Biochemist: The target is a maintenance system killer protein from Prevotella, or possibly one domain of it. The site is a surface of strands and adjoining loops, and the binder is a helical miniprotein.

Target: MKQQVKSAIHLKDVQLFLDECQRKRERVWITALTSKGEIHQYDGWLVQSSHWRAGTHDFLNPVSRQIRKVRDVLIFSINGHPVYI

Starting binder: QRRREREERAAREAAFEELFARFGGPAYSKLPESERRRHRQALAALIPGASSSEFFSGLRRSARRMPDPELARLLLDLVARLQ

Modelled complex:
């Protein structure tokens, strides 16, 4: 059968969405691009901190305990919702 | 020098359009063209100073690690066409 088509999320709403996920301690599935062209996937990570002036979020892998900083503007998708500016 | 910088930015814009079309699928494709153009232009302006070769080398590295073979093929095709 057909897959559900998920709506796109505007970048301005990304901070609100991630802050809510952090507050609820919900895991997120993030695909993001780096400035060097690498595509990184953060599957089932927690939102650890928000840096509003820098426009970044830190994500925590709850298994490995790795912490990675991601630029919000370079996020392709969050929980299957593509991000656009 | 200025011409080369414009060509590199244009190449990044084309890469972003292809990547978001694939990752966003129908949802991204439903956005008006003006919004998609604004999006890729904003991203191309925000990627700091790396040359197109660094950017496409990164895409190639991602393709080697990509578990989805269709996405890996897309990335390699993108690099081959736009580099």
């Amino acid at each position: 059968m057909k897959q559900q088509v998920k709506s796109a999320i505007h970048l301005k709403d990304v901070q609100l969405f991630l802050d809510e996920c952090q507050r609820k301690r919900e895991r997120v599935w993030i695909t993001a691009l780096t400035s060097k062209g690498e595509i990184h996937q953060y599957d089932g990570w927690l939102v650890q901190s928000s840096h509003w002036r820098a426009g970044t979020h830190d994500f925590l892998n709850p298994v490995s305990r790795q912490i990675r900083k991601v630029r919000d503007v370079l996020i392709f998708s969050i929980n299957g919702h593509p991000v656009y500016i | 020098q200025r011409r080369r910088e414009r060509e590199e930015r244009a190449a990044r814009e084309a890469a972003f359009e292809e990547l978001f079309a694939r990752f966003g699928g129908p949802a991204y494709s439903k956005l008006p063209e003006s919004e998609r153009r604004r999006h890729r232009q904003a991203l191309a302006a925000l990627i700091p100073g790396a040359s197109s070769s660094e950017f496409f080398s990164g895409l190639r590295r991602s393709a080697r690690r990509m578990p989805d073979p269709e996405l890996a093929r897309l990335l390699l095709d993108l690099v081959a066409r736009l580099q």

How are the mutations judged?

Structural biologist: All structures and outcomes here are computed, with none measured by experiment. Each step mutates the binder and is compared with the working design, the best one so far.

Biochemist: What happens with Gly24→Leu and Glu54→Ser?

Structural biologist: The variant is predicted to bind more weakly, and the model cannot place it reliably. Gly24, in helix 1, grazes target Pro82, and Glu54, in helix 4, grazes target Lys36. Leucine may crowd the proline, while serine gives up a potentially helpful negative charge.

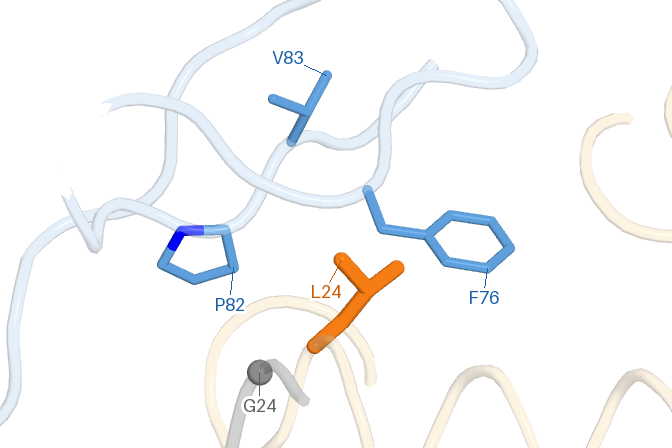
Gly24→Leu near target Phe76, Pro82 and Val83, with old side chains gray, new ones orange and target residues blue. Each close-up shows one of several predicted models, with close polar atoms joined by dashes; the description keeps to bonds found in a majority of the models.

Biochemist: And Leu19→Lys with Phe23→Trp, both in helix 1?

Structural biologist: Binding is less likely by the model, with no dependable pose. Both original residues rest on target Phe76, and Phe23 also covers target Thr31 and Ile39. A charge and a larger ring could each upset this mostly nonpolar patch.

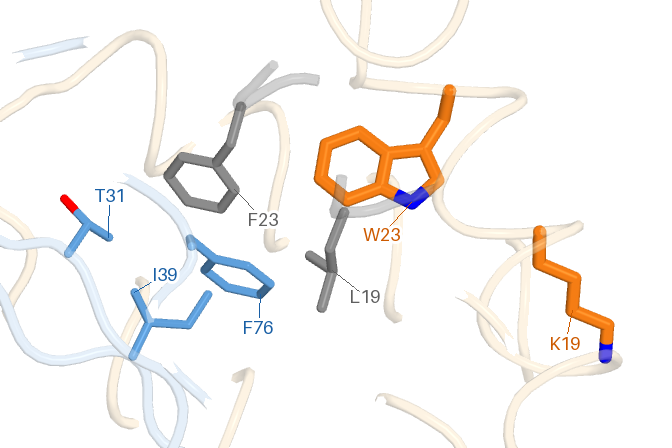
Phe23→Trp and Leu19→Lys, overlaid on the earlier pose, with target Thr31, Ile39 and Phe76.

Biochemist: What about Phe16→Val and Phe55→Leu?

Structural biologist: Predicted binding weakens, and the placement is uncertain. The two rings, from helices 1 and 4, meet target Leu33, with Phe55 also lying over target Gly37. Shrinking both may leave that leucine poorly covered.

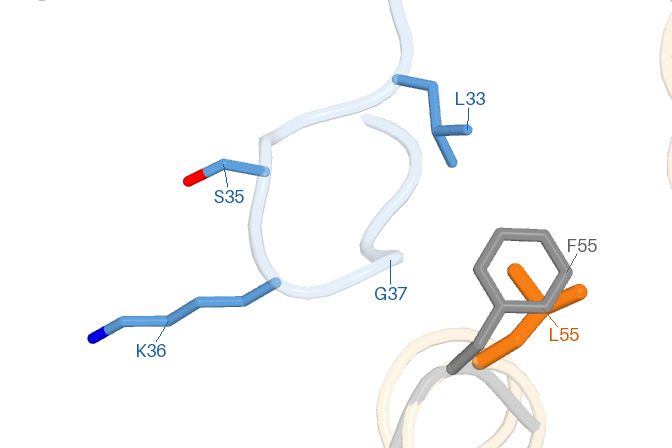
Phe55→Leu beside target Leu33, Ser35, Lys36 and Gly37.

Biochemist: Suppose we take Phe16→Leu, Glu35→Val and Ala50→Gly.

Structural biologist: This is predicted to bind more tightly and becomes the working design. Position 16 shifts from target Leu33 to Phe76. In helix 3, Val35 settles against target Tyr84, which the glutamate only brushed, plausibly because a nonpolar side chain suits the ring. Loop position 50 loses a faint contact with target Ser35. Hydrogen bonds also appear from the binder's Phe23 backbone to target Ser77, and from its Arg61 to the target's Lys36 backbone. No single mutation can be credited.

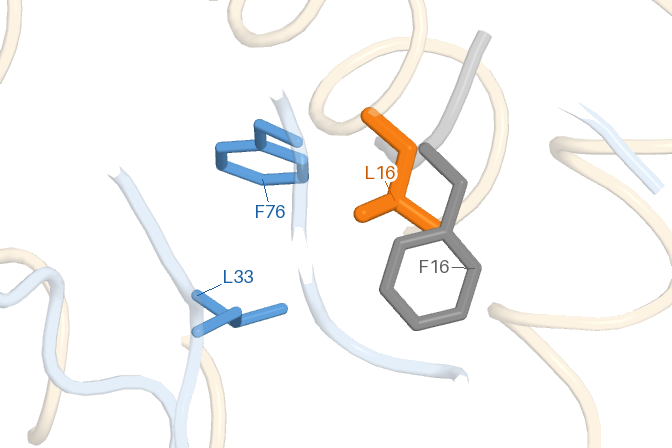
Phe16→Leu with target Leu33 and Phe76.

Biochemist: From there, what do Ala42→Arg, Ile47→Val and Phe55→Gln do?

Structural biologist: They make binding much less likely by the model, which finds no convincing pose. Ala42, in helix 3, skims target Ile85, loop residue Ile47 sits against target Leu33 and Leu74, and Phe55 covers target Gly37. The mutations probably thin this nonpolar packing while putting a long, charged side chain beside an isoleucine.

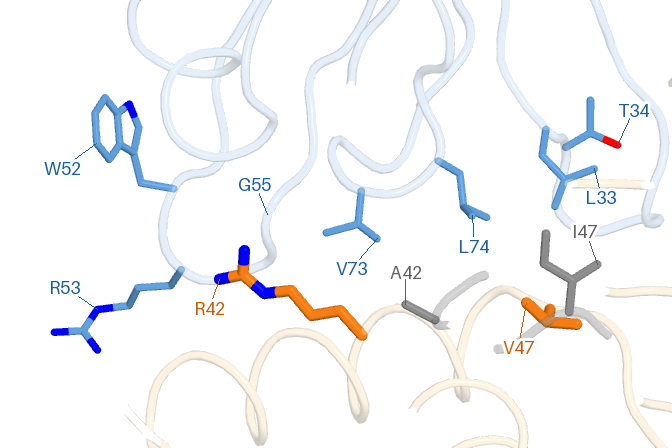
Ile47→Val and Ala42→Arg, with target residues including Leu33, Val73 and Leu74.

Biochemist: How about Gly25→Ala with Glu54→Lys?

Structural biologist: Far weaker binding is predicted, without a trustworthy pose. Glu54 now leans on target Lys36, so a lysine there could be repelled. Gly25 hardly reaches target Gly80, but its loop may need glycine's flexibility.

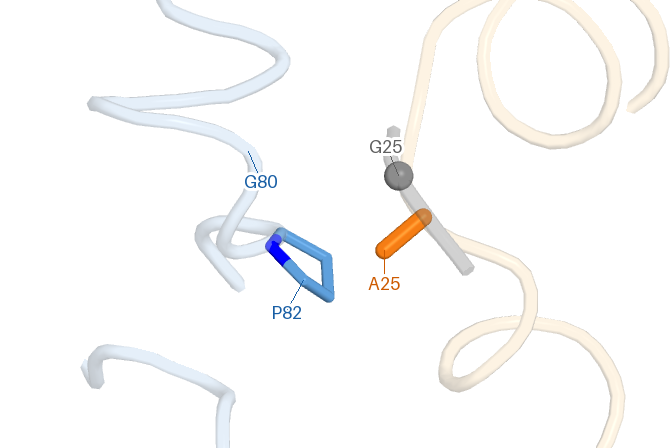
Gly25→Ala, overlaid on the earlier pose, near target Gly80 and Pro82.

Biochemist: And Tyr28→Gln, Leu46→Gly and Arg65→Tyr?

Structural biologist: The model rates binding much less likely and leaves the orientation unresolved. Tyr28, in helix 2, rests on target Pro82, and Leu46, in helix 3, on target Val73. Arg65, in helix 4, forms a salt bridge with target Glu38 and a hydrogen bond to the target's Ile39 backbone. Losing a ring, a nonpolar side chain and a charge could weaken three separate places.

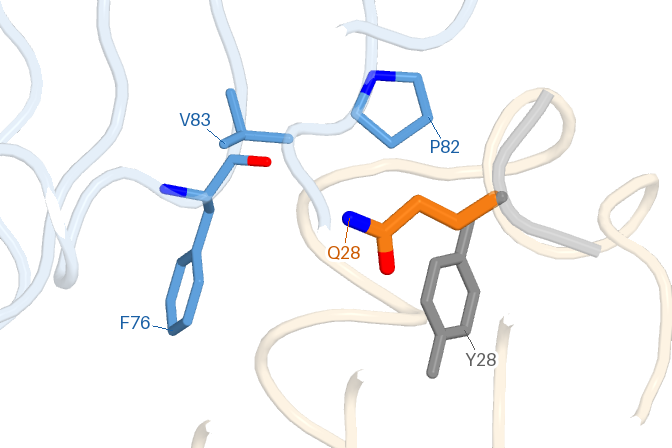
Tyr28→Gln, overlaid on the earlier pose, with target Phe76, Pro82 and Val83.

Biochemist: What comes of Gly24→Ala and Lys30→Glu?

Structural biologist: The pair is predicted to bind much more tightly, and both are carried into the working design. Where glycine only skirted the target, Ala24 nestles against its Phe76 and Pro82. A methyl group may fill a small gap while steadying the helix. Position 30, in helix 2, has no lasting contact before or after, though its charge reversal may contribute.

Elsewhere, the binder's Ala42, Phe55 and Leu59 gain packing on target Ile85, Leu33 and Gly37, respectively. Its Leu19 and Phe23 leave target Phe76, and the bond to target Ser77 disappears.

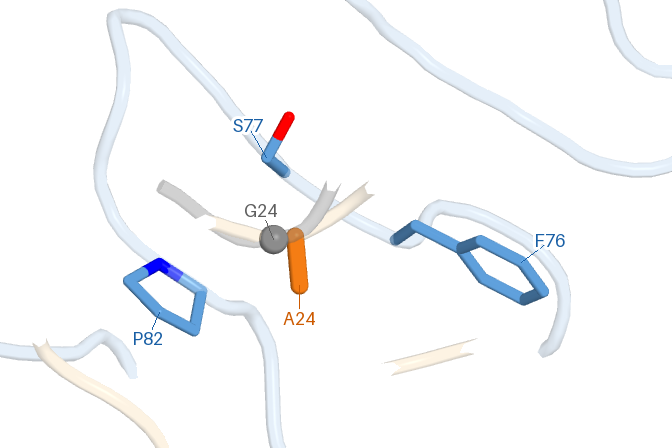
Gly24→Ala with target Phe76, Ser77 and Pro82.

Biochemist: What follows from Leu31→Ile and His39→Tyr?

Structural biologist: Predicted binding is much weaker, and the pose doubtful. Loop residue Leu31 contacts target Ala8 and Tyr84. His39, in helix 3, lies against target Tyr84 and Ile85 and hydrogen-bonds to the latter's backbone. Tyrosine may be too long to keep that bond, and isoleucine's different branching may fit poorly.

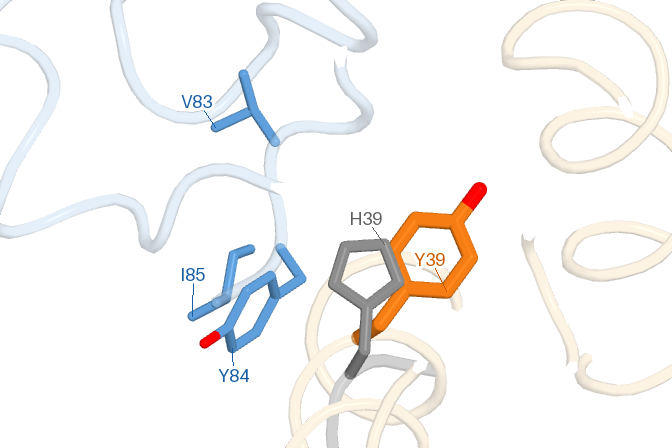
His39→Tyr, overlaid on the earlier pose, with target Val83, Tyr84 and Ile85.

Biochemist: Take Phe55→Tyr, Ser62→Val and Arg65→Gln, all in helix 4.

Structural biologist: By the model, binding becomes far less likely, with no clear docking arrangement. Ser62 hydrogen-bonds to the target's Ile39 backbone, which valine's side chain cannot do. Tyrosine adds a hydroxyl where Phe55 meets target Leu33 and Gly37, perhaps with no partner for it. Arg65 is now marginal, just grazing target Glu38, Ile39 and His40.

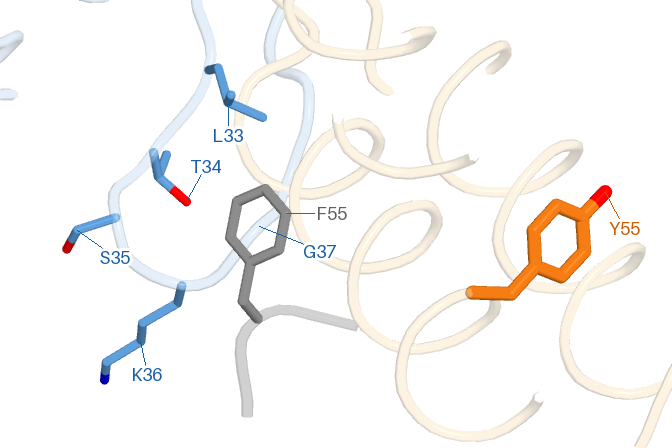
Phe55→Tyr, overlaid on the earlier pose, beside target Leu33 through Gly37.

Biochemist: And Phe23→Ile, Gly25→Leu and Ser62→Ala?

Structural biologist: That combination is predicted to bind far more weakly, and its placement is unreliable. It removes the ring over target Thr31 and Ile39 and, again, the serine hydroxyl. Leucine may also strain the loop where Gly25 brushes target Pro82.

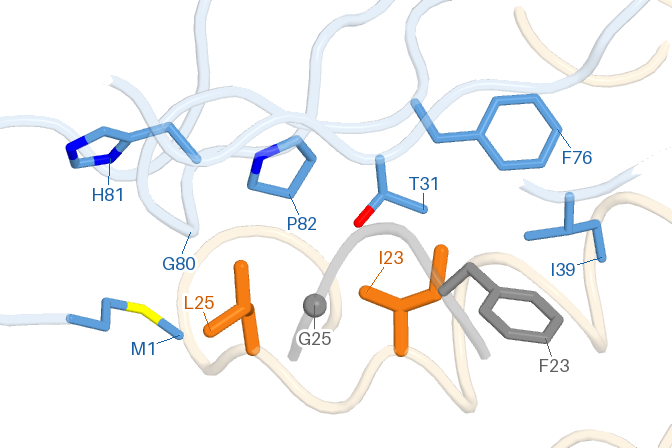
Phe23→Ile and Gly25→Leu, overlaid on the earlier pose, with target residues including Thr31, Ile39 and Pro82.

Biochemist: What about Ala27→Glu, Glu30→Lys and His39→Val?

Structural biologist: Binding is much less likely by the model, and no firm pose emerges. Ala27, in helix 2, fits against target Ser7 and Pro82, where glutamate may be too large. Valine lacks histidine's means of bonding to the target's Ile85 backbone. Glu30 has no stable contact, so the cost of restoring lysine is unclear.

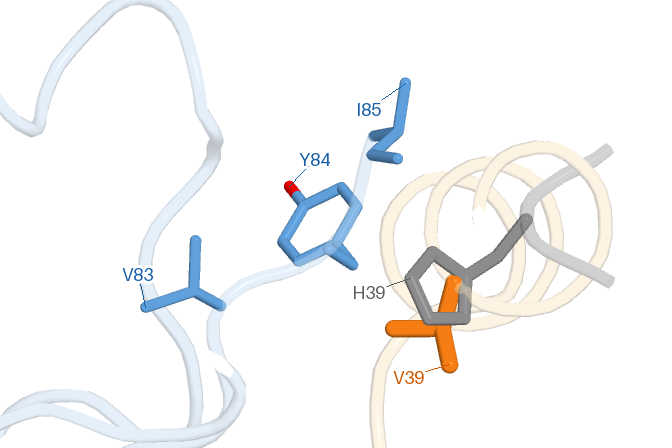
His39→Val, overlaid on the earlier pose, with target Val83, Tyr84 and Ile85.

Biochemist: How do Phe20→Trp, Ala24→Ile and Ala27→Tyr fare?

Structural biologist: Much weaker binding is expected, with the pose in doubt. Phe20, in helix 1, rests on target Phe76, and both alanines meet target Pro82. Enlarging all three probably holds the helices away from that surface.

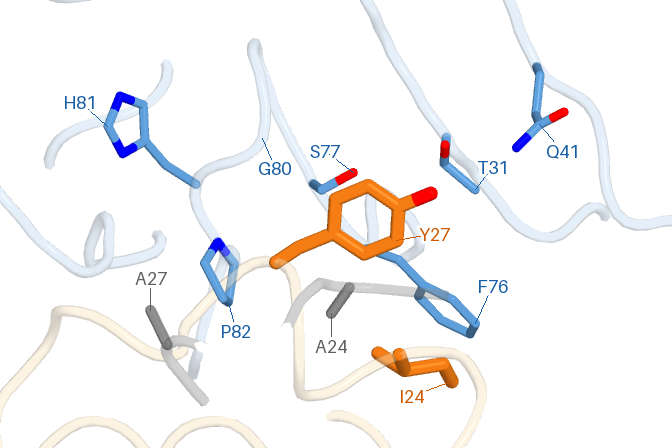
Ala27→Tyr and Ala24→Ile, overlaid on the earlier pose, with target residues including Phe76 and Pro82.

Biochemist: And Tyr28→Lys, Leu43→His and Phe55→Tyr?

Structural biologist: The model finds binding far less likely and cannot settle on a placement. Lysine removes the ring against target Pro82, and the extra hydroxyl returns near target Leu33. Leu43, in helix 3, scarcely reaches target Phe76, so histidine might instead disturb the binder's own packing.

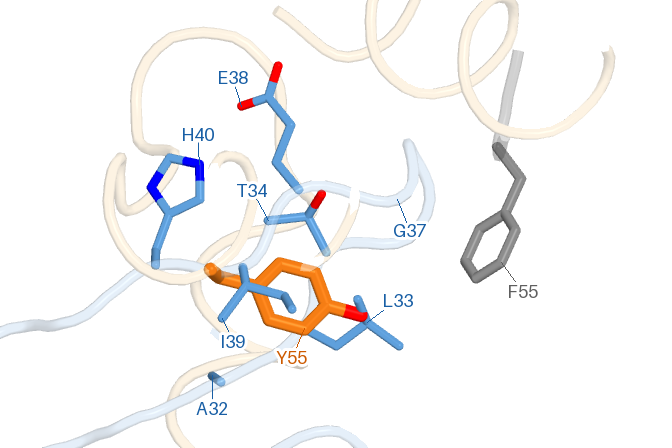
Phe55→Tyr, overlaid on the earlier pose, with target residues including Leu33, Gly37 and Ile39.

Biochemist: What happens with Ala24→Val, Ile47→Leu and Arg61→Lys?

Structural biologist: Though chemically modest, they are predicted to weaken binding greatly, leaving the pose uncertain. Valine may overfill the space by target Phe76 and Pro82. Leucine reshapes the contact with target Leu33, and lysine may not reproduce the salt bridge from Arg61, in helix 4, to target Glu38.

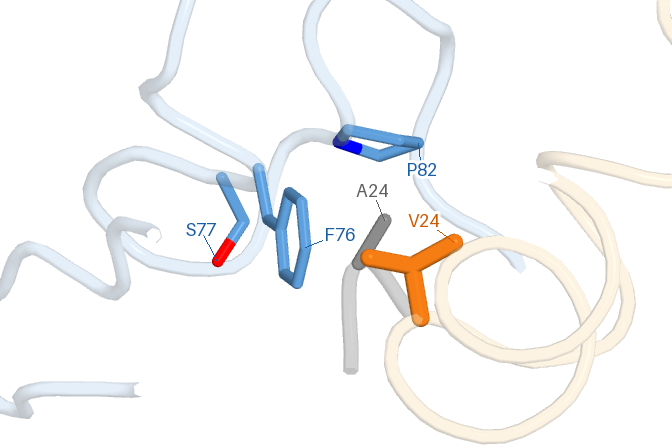
Ala24→Val with target Phe76, Ser77 and Pro82.

Biochemist: Suppose Leu16→Phe, Ala24→Gly and Val35→Glu restore three starting residues.

Structural biologist: Binding is then much less likely by the model, with no reliable pose. Leu16 no longer has a regular target contact, but Ala24 meets target Phe76 and Pro82, and Val35 meets target Tyr84. Since Glu30 and Gly50 remain, those two appear insufficient to sustain the gains.

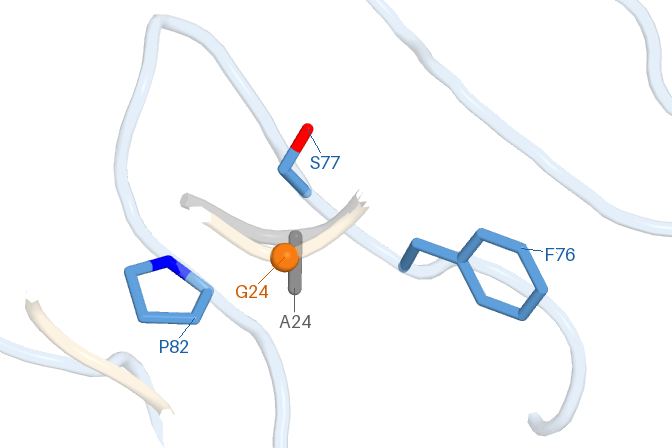
Ala24→Gly with target Phe76, Ser77 and Pro82.

Biochemist: What about Ala27→Lys and Leu59→Val?

Structural biologist: Predicted binding weakens sharply, and the model is unsure where the binder sits. Lysine may crowd target Ser7 and Pro82. Leu59, in helix 4, lies against target Gly37 and shares a backbone hydrogen bond with it. Valine could keep that bond in principle, but is shorter and less suited to a helix.

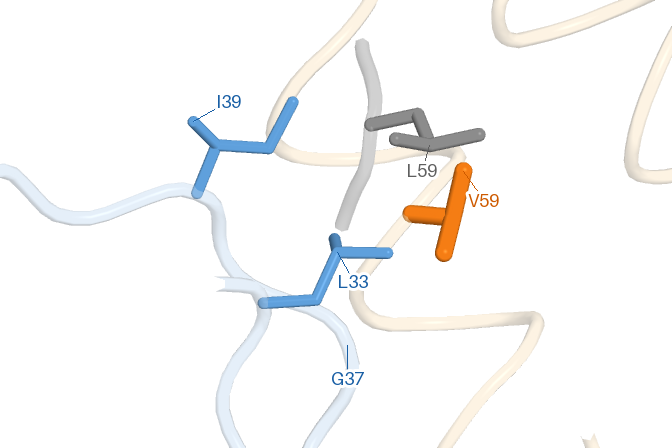
Leu59→Val with target Leu33, Gly37 and Ile39.

Biochemist: And Ala27→His with Leu46→Ile?

Structural biologist: This variant is predicted to bind much more weakly. Yet His27 still meets target Ser7 and Pro82, Ile46 still meets target Val73, and the binder's Phe23 regains target Phe76. The contacts do not explain the loss.

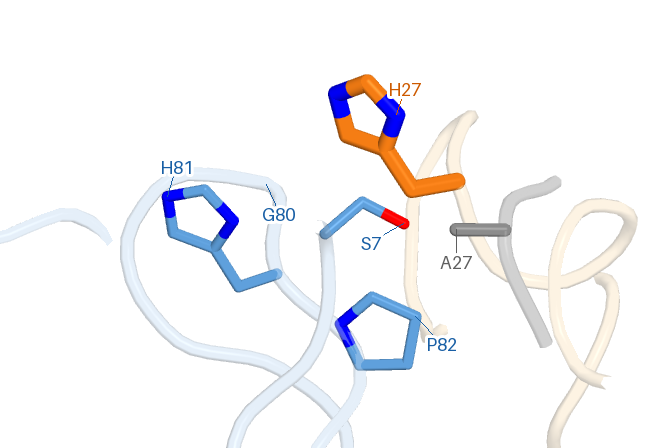
Ala27→His with target Ser7, Gly80, His81 and Pro82.

Biochemist: Which design is best overall?

Structural biologist: The one carrying Phe16→Leu, Gly24→Ala, Lys30→Glu, Glu35→Val and Ala50→Gly. It is predicted to bind much more tightly than the start, and the model is confident of its interface.

Final binder: QRRREREERAAREAALEELFARFAGPAYSELPESVRRRHRQALAALIPGGSSSEFFSGLRRSARRMPDPELARLLLDLVARLQ

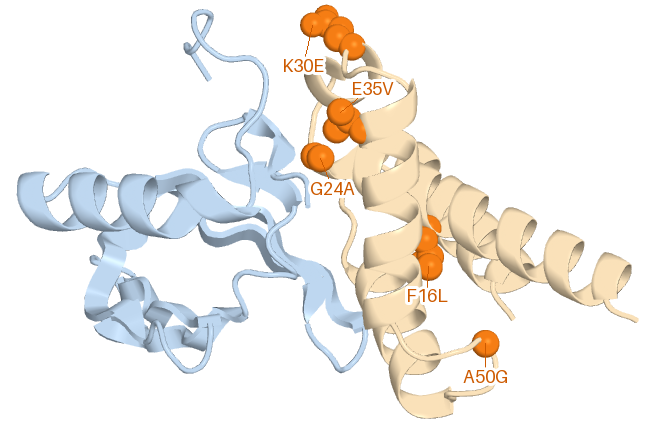
The whole final complex, with the target pale blue, the binder pale orange and side chains that differ from the start as orange spheres.

Biochemist: So what does this target want from a binder?

Structural biologist: The predictions favor close, largely nonpolar packing. Around target Phe76 and Pro82, that means small alanines at binder positions 24 and 27, flanked by aromatic Phe20 and Tyr28. The binder's Leu31, Val35 and Ala42 cover target Tyr84 and Ile85, and its Leu46 covers Val73. Binder Ile47 and Phe55 meet target Leu33, while binder Phe23 and Leu75 meet target Ile39.

The favored polar contacts are hydrogen bonds from binder His39, Ser62 and the Leu59 backbone to the target backbone at Ile85, Ile39 and Gly37, respectively, plus binder Arg61's salt bridge to target Glu38.

The predictions argue against anything larger than alanine at binder positions 24 and 27, against replacing Gly25, Phe55, His39 or Ser62, and against putting charges into the nonpolar patches. Because every step combines mutations, these preferences are inferred from patterns and not established residue by residue.